Biochemist: What are we starting from, and how does it sit?

The target, a histidine kinase sequence from candidate division Zixibacteria: MKVSDILATKGRKVVSIETANTLKEAMDSIVTNKIGALLILKEKELVGIISERDLIRELHKTGESALGKKVGEVMTTNIVVGLPDDDIEEVEALMTKNRFRHLPIFDKGKVAGIVSIGDIVKLLAADRKTENRYLKDYITGKYPG

The starting 64-residue minibinder: SLTFEMIERMGLEEFRRQARRVARELREKGLTRAGNHFESMADKGDEAIAAYALRNALRYLQAQ

Structural biologist: All structures and binding outcomes here are computed, not measured. The binder lays helices 3 and 4 across the target's hydrophobic Val80, Val81, Leu83 and Leu94, with polar links to its Asp86 and Glu90. Each round is compared with the baseline, the best design so far.

Biochemist: Would R33D with N56L bind more weakly or more strongly?

Structural biologist: More weakly, by prediction. Binder Arg33 only grazes the target, but Asn56 hydrogen-bonds to target Asp86, which leucine cannot do. That may matter, though the variant has no reliable pose and neither mutation is isolated.

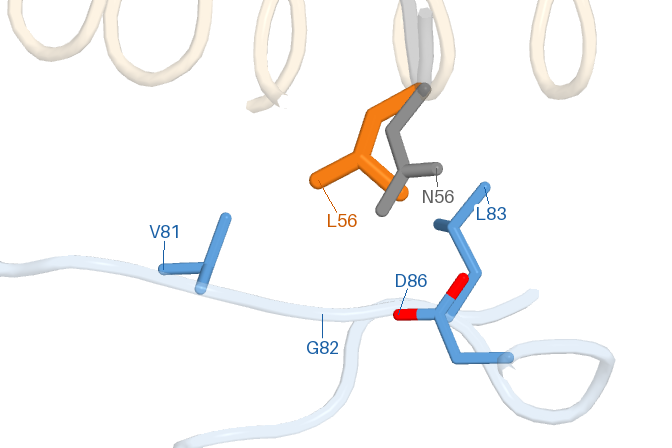
N56L near target Leu83 and Asp86, with the old side chain gray, the new one orange and target residues blue. Throughout, dashed lines are the polar contacts of just the one model drawn; a bond that most other predictions lack is treated as absent in the text.

Biochemist: Is M41R with N56G better, worse or a tie?

Structural biologist: Far worse in the model, with no settled placement. Binder Met41 covers target Val80 and Val81, where a charge probably fits poorly. Glycine also removes the Asn56 side chain and may loosen helix 4.

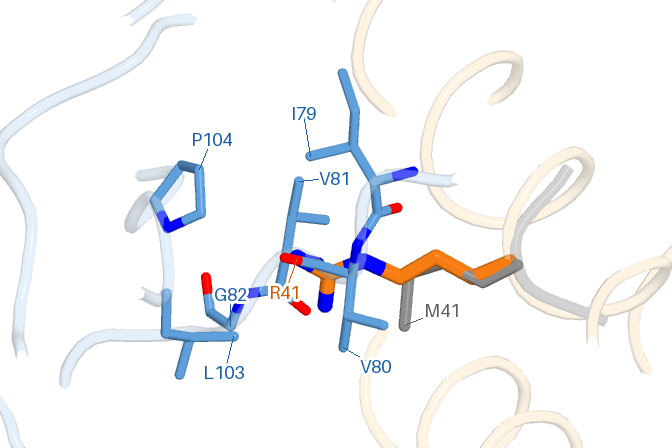
M41R overlaid on the earlier pose, near target Val80 and Val81.

Biochemist: Would you keep Y52W or drop it?

Structural biologist: Drop it; predicted binding suffers. Binder Tyr52 lies against target Val80 and Leu94 and hydrogen-bonds to Asp86. Tryptophan cannot be placed confidently and may be too bulky there.

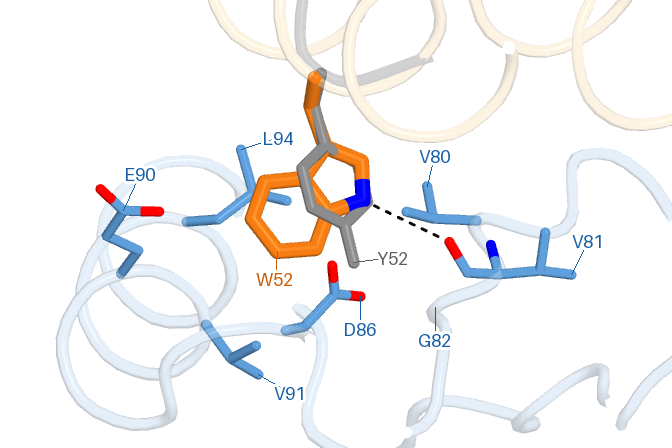
Y52W near target Val80, Asp86 and Leu94.

Biochemist: I can only afford improvements. Does I49V with R59P qualify?

Structural biologist: No; computed binding falls sharply, and the pose is uncertain. Valine shortens binder Ile49, which touches target Val80, Leu94 and Asn98. Proline removes Arg59's salt bridge to target Asp86 and probably distorts helix 4.

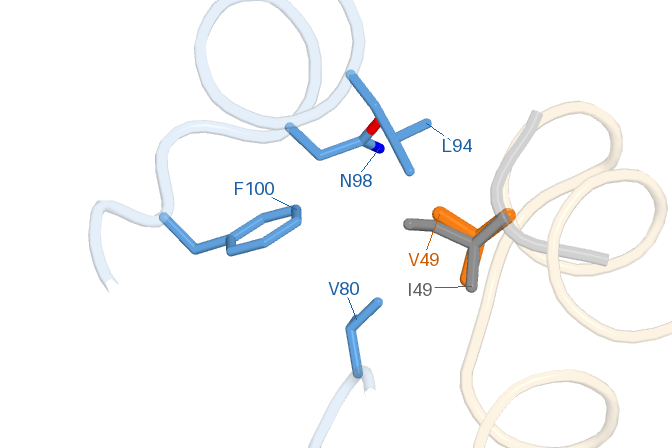
I49V overlaid on the earlier pose, near target Val80, Leu94 and Asn98.

Biochemist: True or false: F38M with Y60F costs binding.

Structural biologist: True, a large loss is predicted. Binder Phe38 rests on target Val81, while Tyr60 meets target Leu83 and hydrogen-bonds to the Gly109 backbone. A ring and a hydroxyl disappear together, and no dependable structure shows which matters.

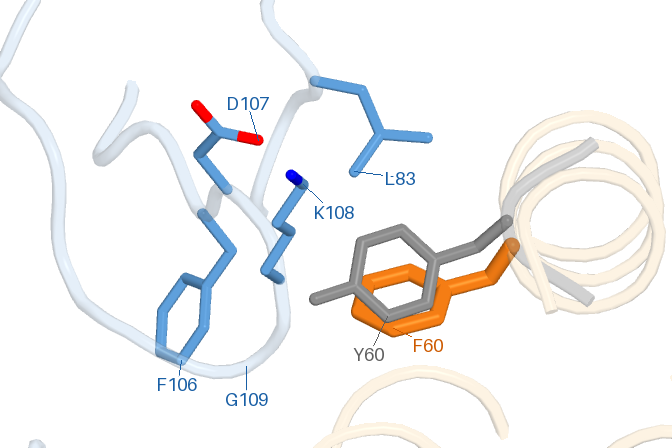
Y60F near target Leu83 and Gly109.

Biochemist: Which way does F38V with K44L shift affinity?

Structural biologist: Steeply downward, in the prediction. Valine may not reach target Val81 as binder Phe38 does, and leucine replaces a lysine lying against polar target Asn78. The new contacts are unresolved.

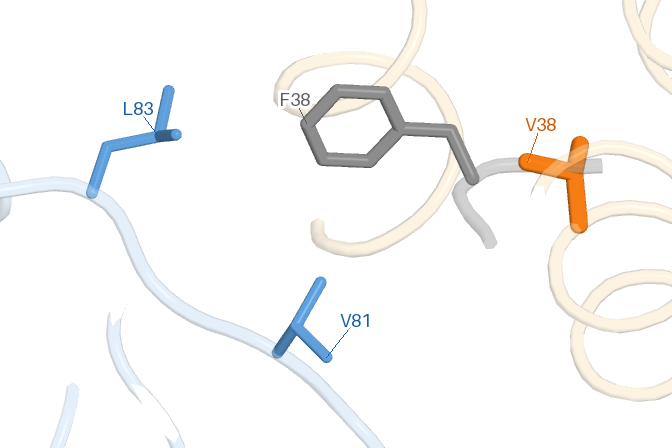
F38V near target Val81 and Leu83.

Biochemist: Is K44E with Y52R weaker or stronger?

Structural biologist: Much weaker is the expectation, with no clear docking. The pair reverses the charge beside target Asn78 and puts arginine where a ring covers target Val80 and Leu94, plausibly spoiling hydrophobic packing.

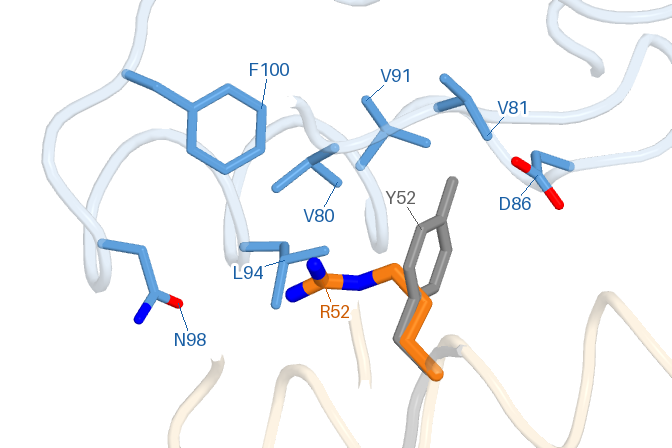
Y52R overlaid on the earlier pose, near target Val80, Asp86 and Leu94.

Biochemist: How would you tag Y52F with Y60T: better, worse or tie?

Structural biologist: Far better, as modelled, and both enter the baseline. Binder Phe52 gives up the hydrogen bond to target Asp86 but keeps its packing and adds target Gly82, Glu90 and Val91. Losing the hydroxyl may let the ring settle more snugly. Thr60 only brushes target Leu83 and Gly109, while binder Ala34 now reaches target Phe106 and binder Arg59 reaches Leu83. The credit belongs to the pair.

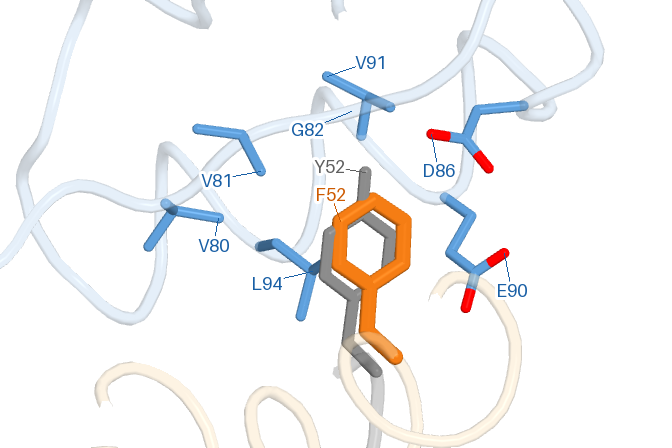
Y52F near target Val80, Gly82, Val91 and Leu94.

Biochemist: Keep or drop F52W with T60W?

Structural biologist: Drop it; modelled binding suffers badly, and no trustworthy pose emerges. Binder Thr60 makes little contact, but Phe52 is closely surrounded. Crowding there would fit the earlier tryptophan result, though Trp60 may contribute.

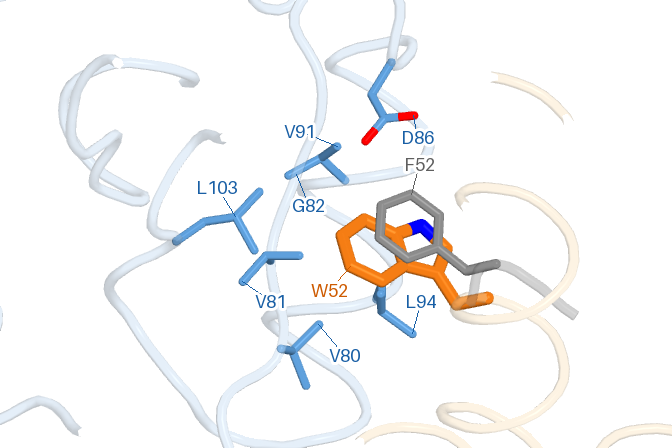
F52W near target Val80, Val91 and Leu94.

Biochemist: Does L31K earn a place in my budget?

Structural biologist: It doesn't; predicted binding goes down. Leu31, in a binder loop, skims target Lys108 and Gly109, and lysine sits more firmly against Gly109. That contact doesn't explain the loss, though repulsion from Lys108 is conceivable.

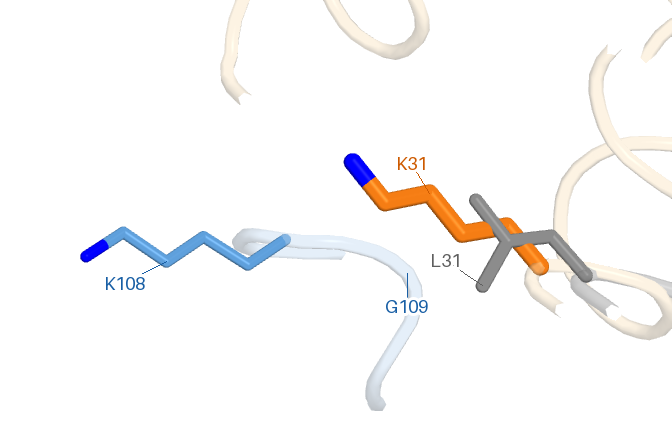
L31K near target Lys108 and Gly109.

Biochemist: True or false: N56H sacrifices binding.

Structural biologist: True, and the computed loss is large. Binder Asn56 lies against target Leu83 while hydrogen-bonding to Asp86. The larger histidine probably cannot match that geometry, although its placement is uncertain.

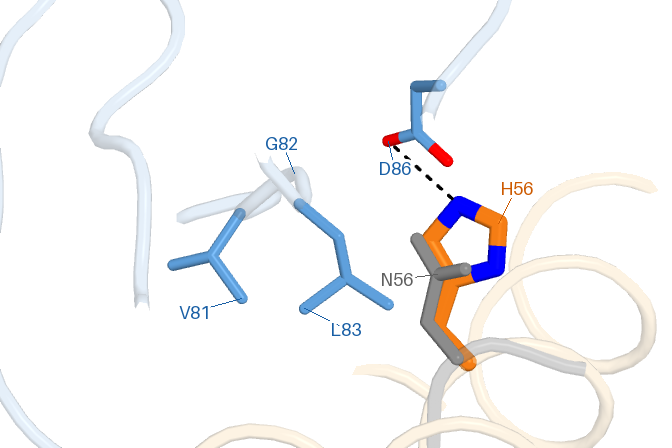
N56H near target Leu83 and Asp86.

Biochemist: Where does F52M with R59K send affinity?

Structural biologist: Far downward, by prediction, without a reliable pose. Methionine lacks the flat face that binder Phe52 offers target Val80, Val91 and Leu94. Lysine keeps Arg59's charge but may bridge to target Asp86 less well.

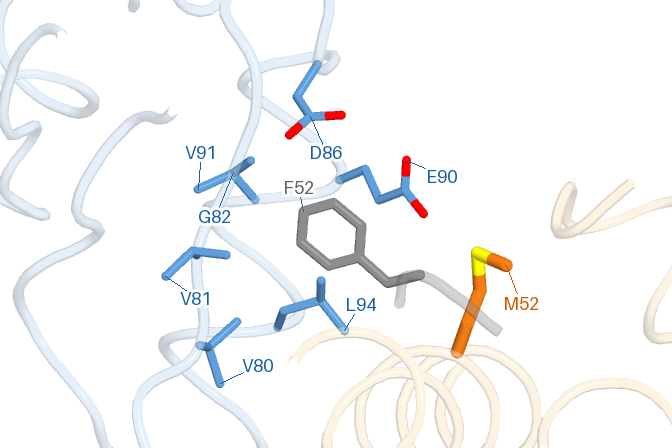
F52M overlaid on the earlier pose, near target Val80, Val91 and Leu94.

Biochemist: Would R33E be weaker or stronger?

Structural biologist: Stronger in the model, so it joins the baseline. Binder Arg33 touches target Glu45. Glutamate keeps that contact, adds target Phe106 and hydrogen-bonds to the target's Leu46 backbone, while binder Ala34 gains target Gly109. The closer fit apparently outweighs having two acids nearby.

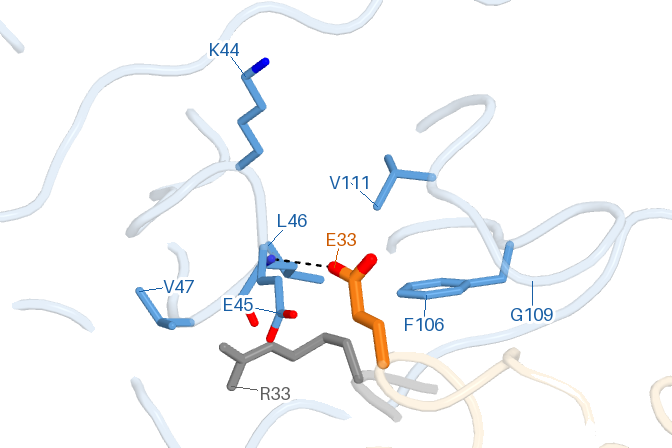
R33E near target Glu45, Leu46 and Phe106.

Biochemist: Better, worse or tie for E33D with M41V?

Structural biologist: Far worse, as computed. Binder Asp33 keeps the backbone bond but brings its charge close to target Glu45. Val41 trades target Val81 for Ile79, and binder Phe52 loses target Gly82. Repulsion or poorer packing could be responsible, despite new contacts from binder His37 and Ser40.

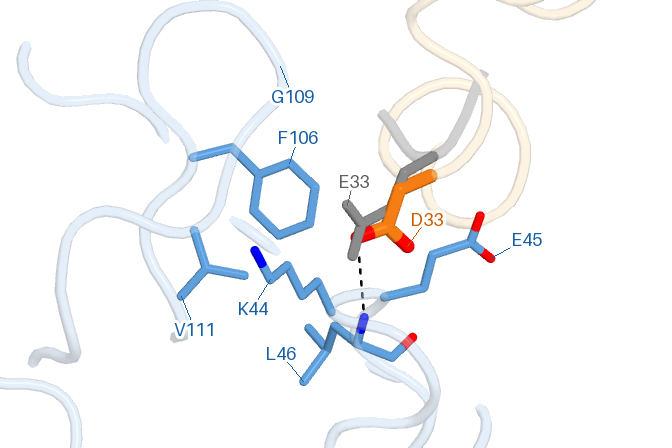
E33D near target Glu45, Leu46 and Phe106.

Biochemist: Would you keep I49K?

Structural biologist: Drop it; predicted binding suffers greatly. Binder Ile49 spans target Val80, Leu94 and Asn98, whereas lysine retains only Val80. A flexible, charged chain seems a poor cover for this largely hydrophobic patch.

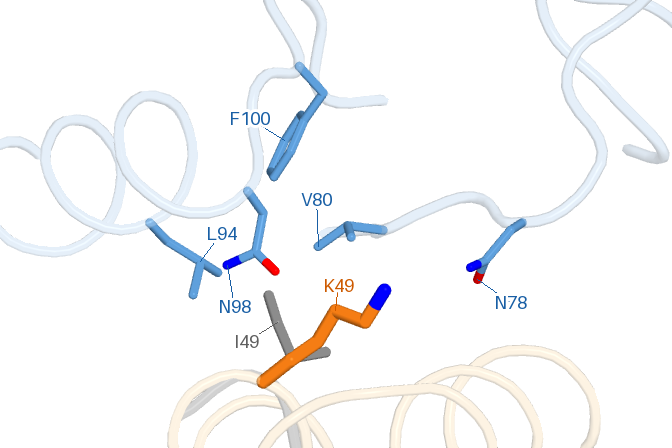
I49K near target Val80, Leu94 and Asn98.

Biochemist: Does E33N with A34L qualify as an improvement?

Structural biologist: No; modelled binding is about flat, so the baseline stays. Binder Asn33 keeps the bond to the target's Leu46 backbone but leaves Phe106, while Leu34 holds target Phe106 and loses Gly109. Gains elsewhere, including a hydrogen bond from binder Asp46 to target Asn98, may offset the losses.

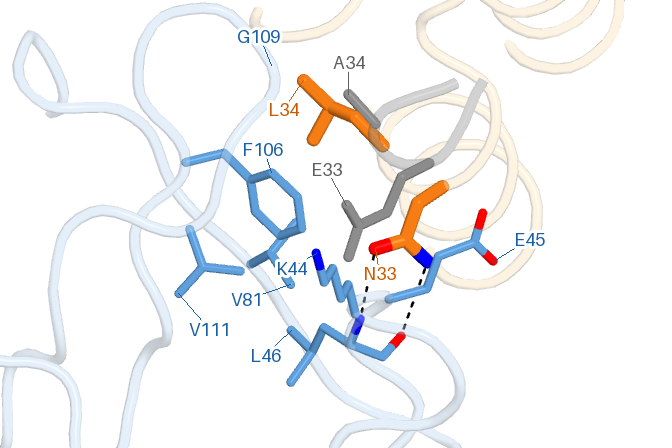
E33N and A34L near target Glu45, Leu46 and Phe106.

Biochemist: True or false: A51R costs binding.

Structural biologist: False; predicted binding is about the same, and the baseline is unchanged. Although binder position 51 is on helix 4, neither side chain makes lasting contact with the target.

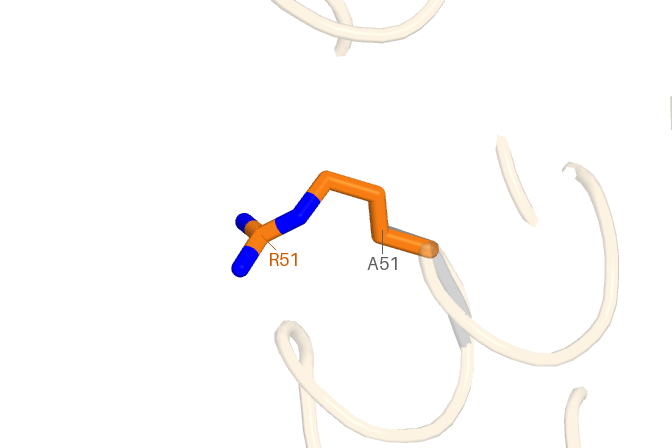
A51R, with no target residue close enough to draw.

Biochemist: Which direction for F15L with A51R?

Structural biologist: Upward; expected affinity rises, and both are carried forward. Since A51R alone ties, F15L in binder helix 2 seems to matter, by itself or with Arg51. Neither position steadily touches the target, so contacts don't explain the gain.

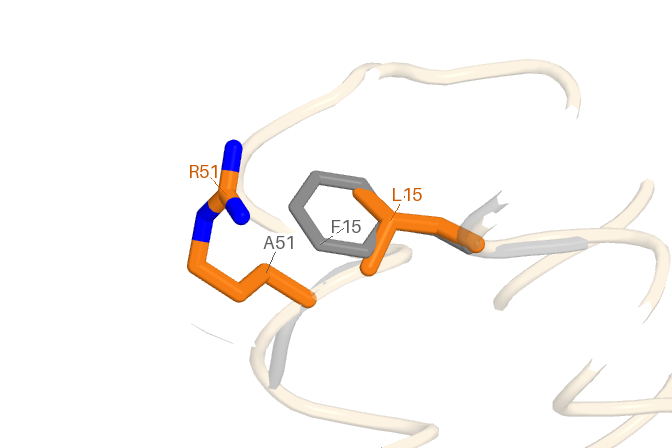
F15L and A51R, with no target residue close enough to draw.

Biochemist: Is K44L with D46S weaker or stronger?

Structural biologist: Weaker, by prediction. Binder Leu44 still touches target Asn78. In the binder loop, Ser46 replaces Asp46's salt bridge to target Lys97 with a hydrogen bond to Asn98. That may be a poor trade, but neither mutation is isolated.

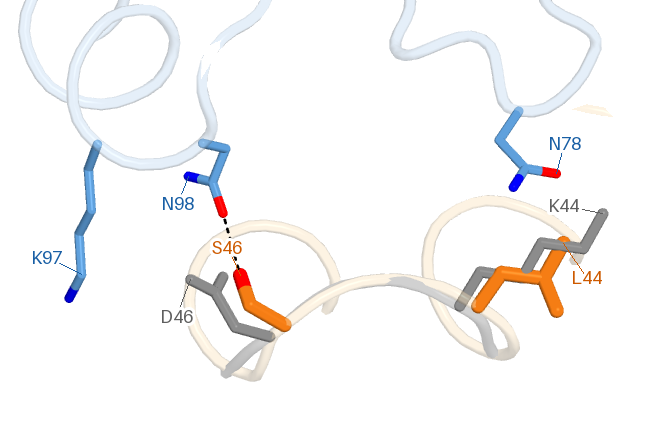
D46S and K44L near target Asn78, Lys97 and Asn98.

Biochemist: Which design comes out best overall?

Structural biologist: The one carrying F15L, R33E, A51R, Y52F and Y60T. It is predicted to bind far better than the start, with a confidently modelled interface.

Its sequence: SLTFEMIERMGLEELRRQARRVARELREKGLTEAGNHFESMADKGDEAIARFALRNALRTLQAQ

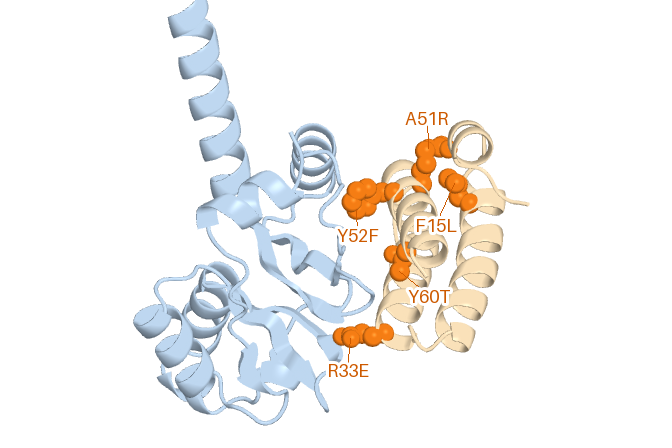
The whole final complex, with the target pale blue, the binder pale orange and side chains that differ from the start as orange spheres.

Biochemist: So what does this target want from a binder?

Structural biologist: The predictions favor a closely fitted hydrophobic centre. Binder Phe38 and Met41 cover target Val81, while binder Ile49 and Phe52 cover target Val80 and Leu94. Beside them, binder Ala34 and His37 meet target Phe106.

Around that centre, they favor polar side chains with suitable reach. Binder Asn56 and Arg59 engage target Asp86, Arg55 pairs with target Glu90, and Asp46 with target Lys97. Binder position 33 suits a hydrogen-bond partner for the target's Leu46 backbone, such as glutamate.

They disfavor lysine at binder positions 31 and 49, tryptophan at 52 and histidine at 56. Less certainly, because those mutations come in pairs, they argue against shrinking the central hydrophobic side chains, putting glycine or proline in helix 4, and crowding target Glu45 with aspartate.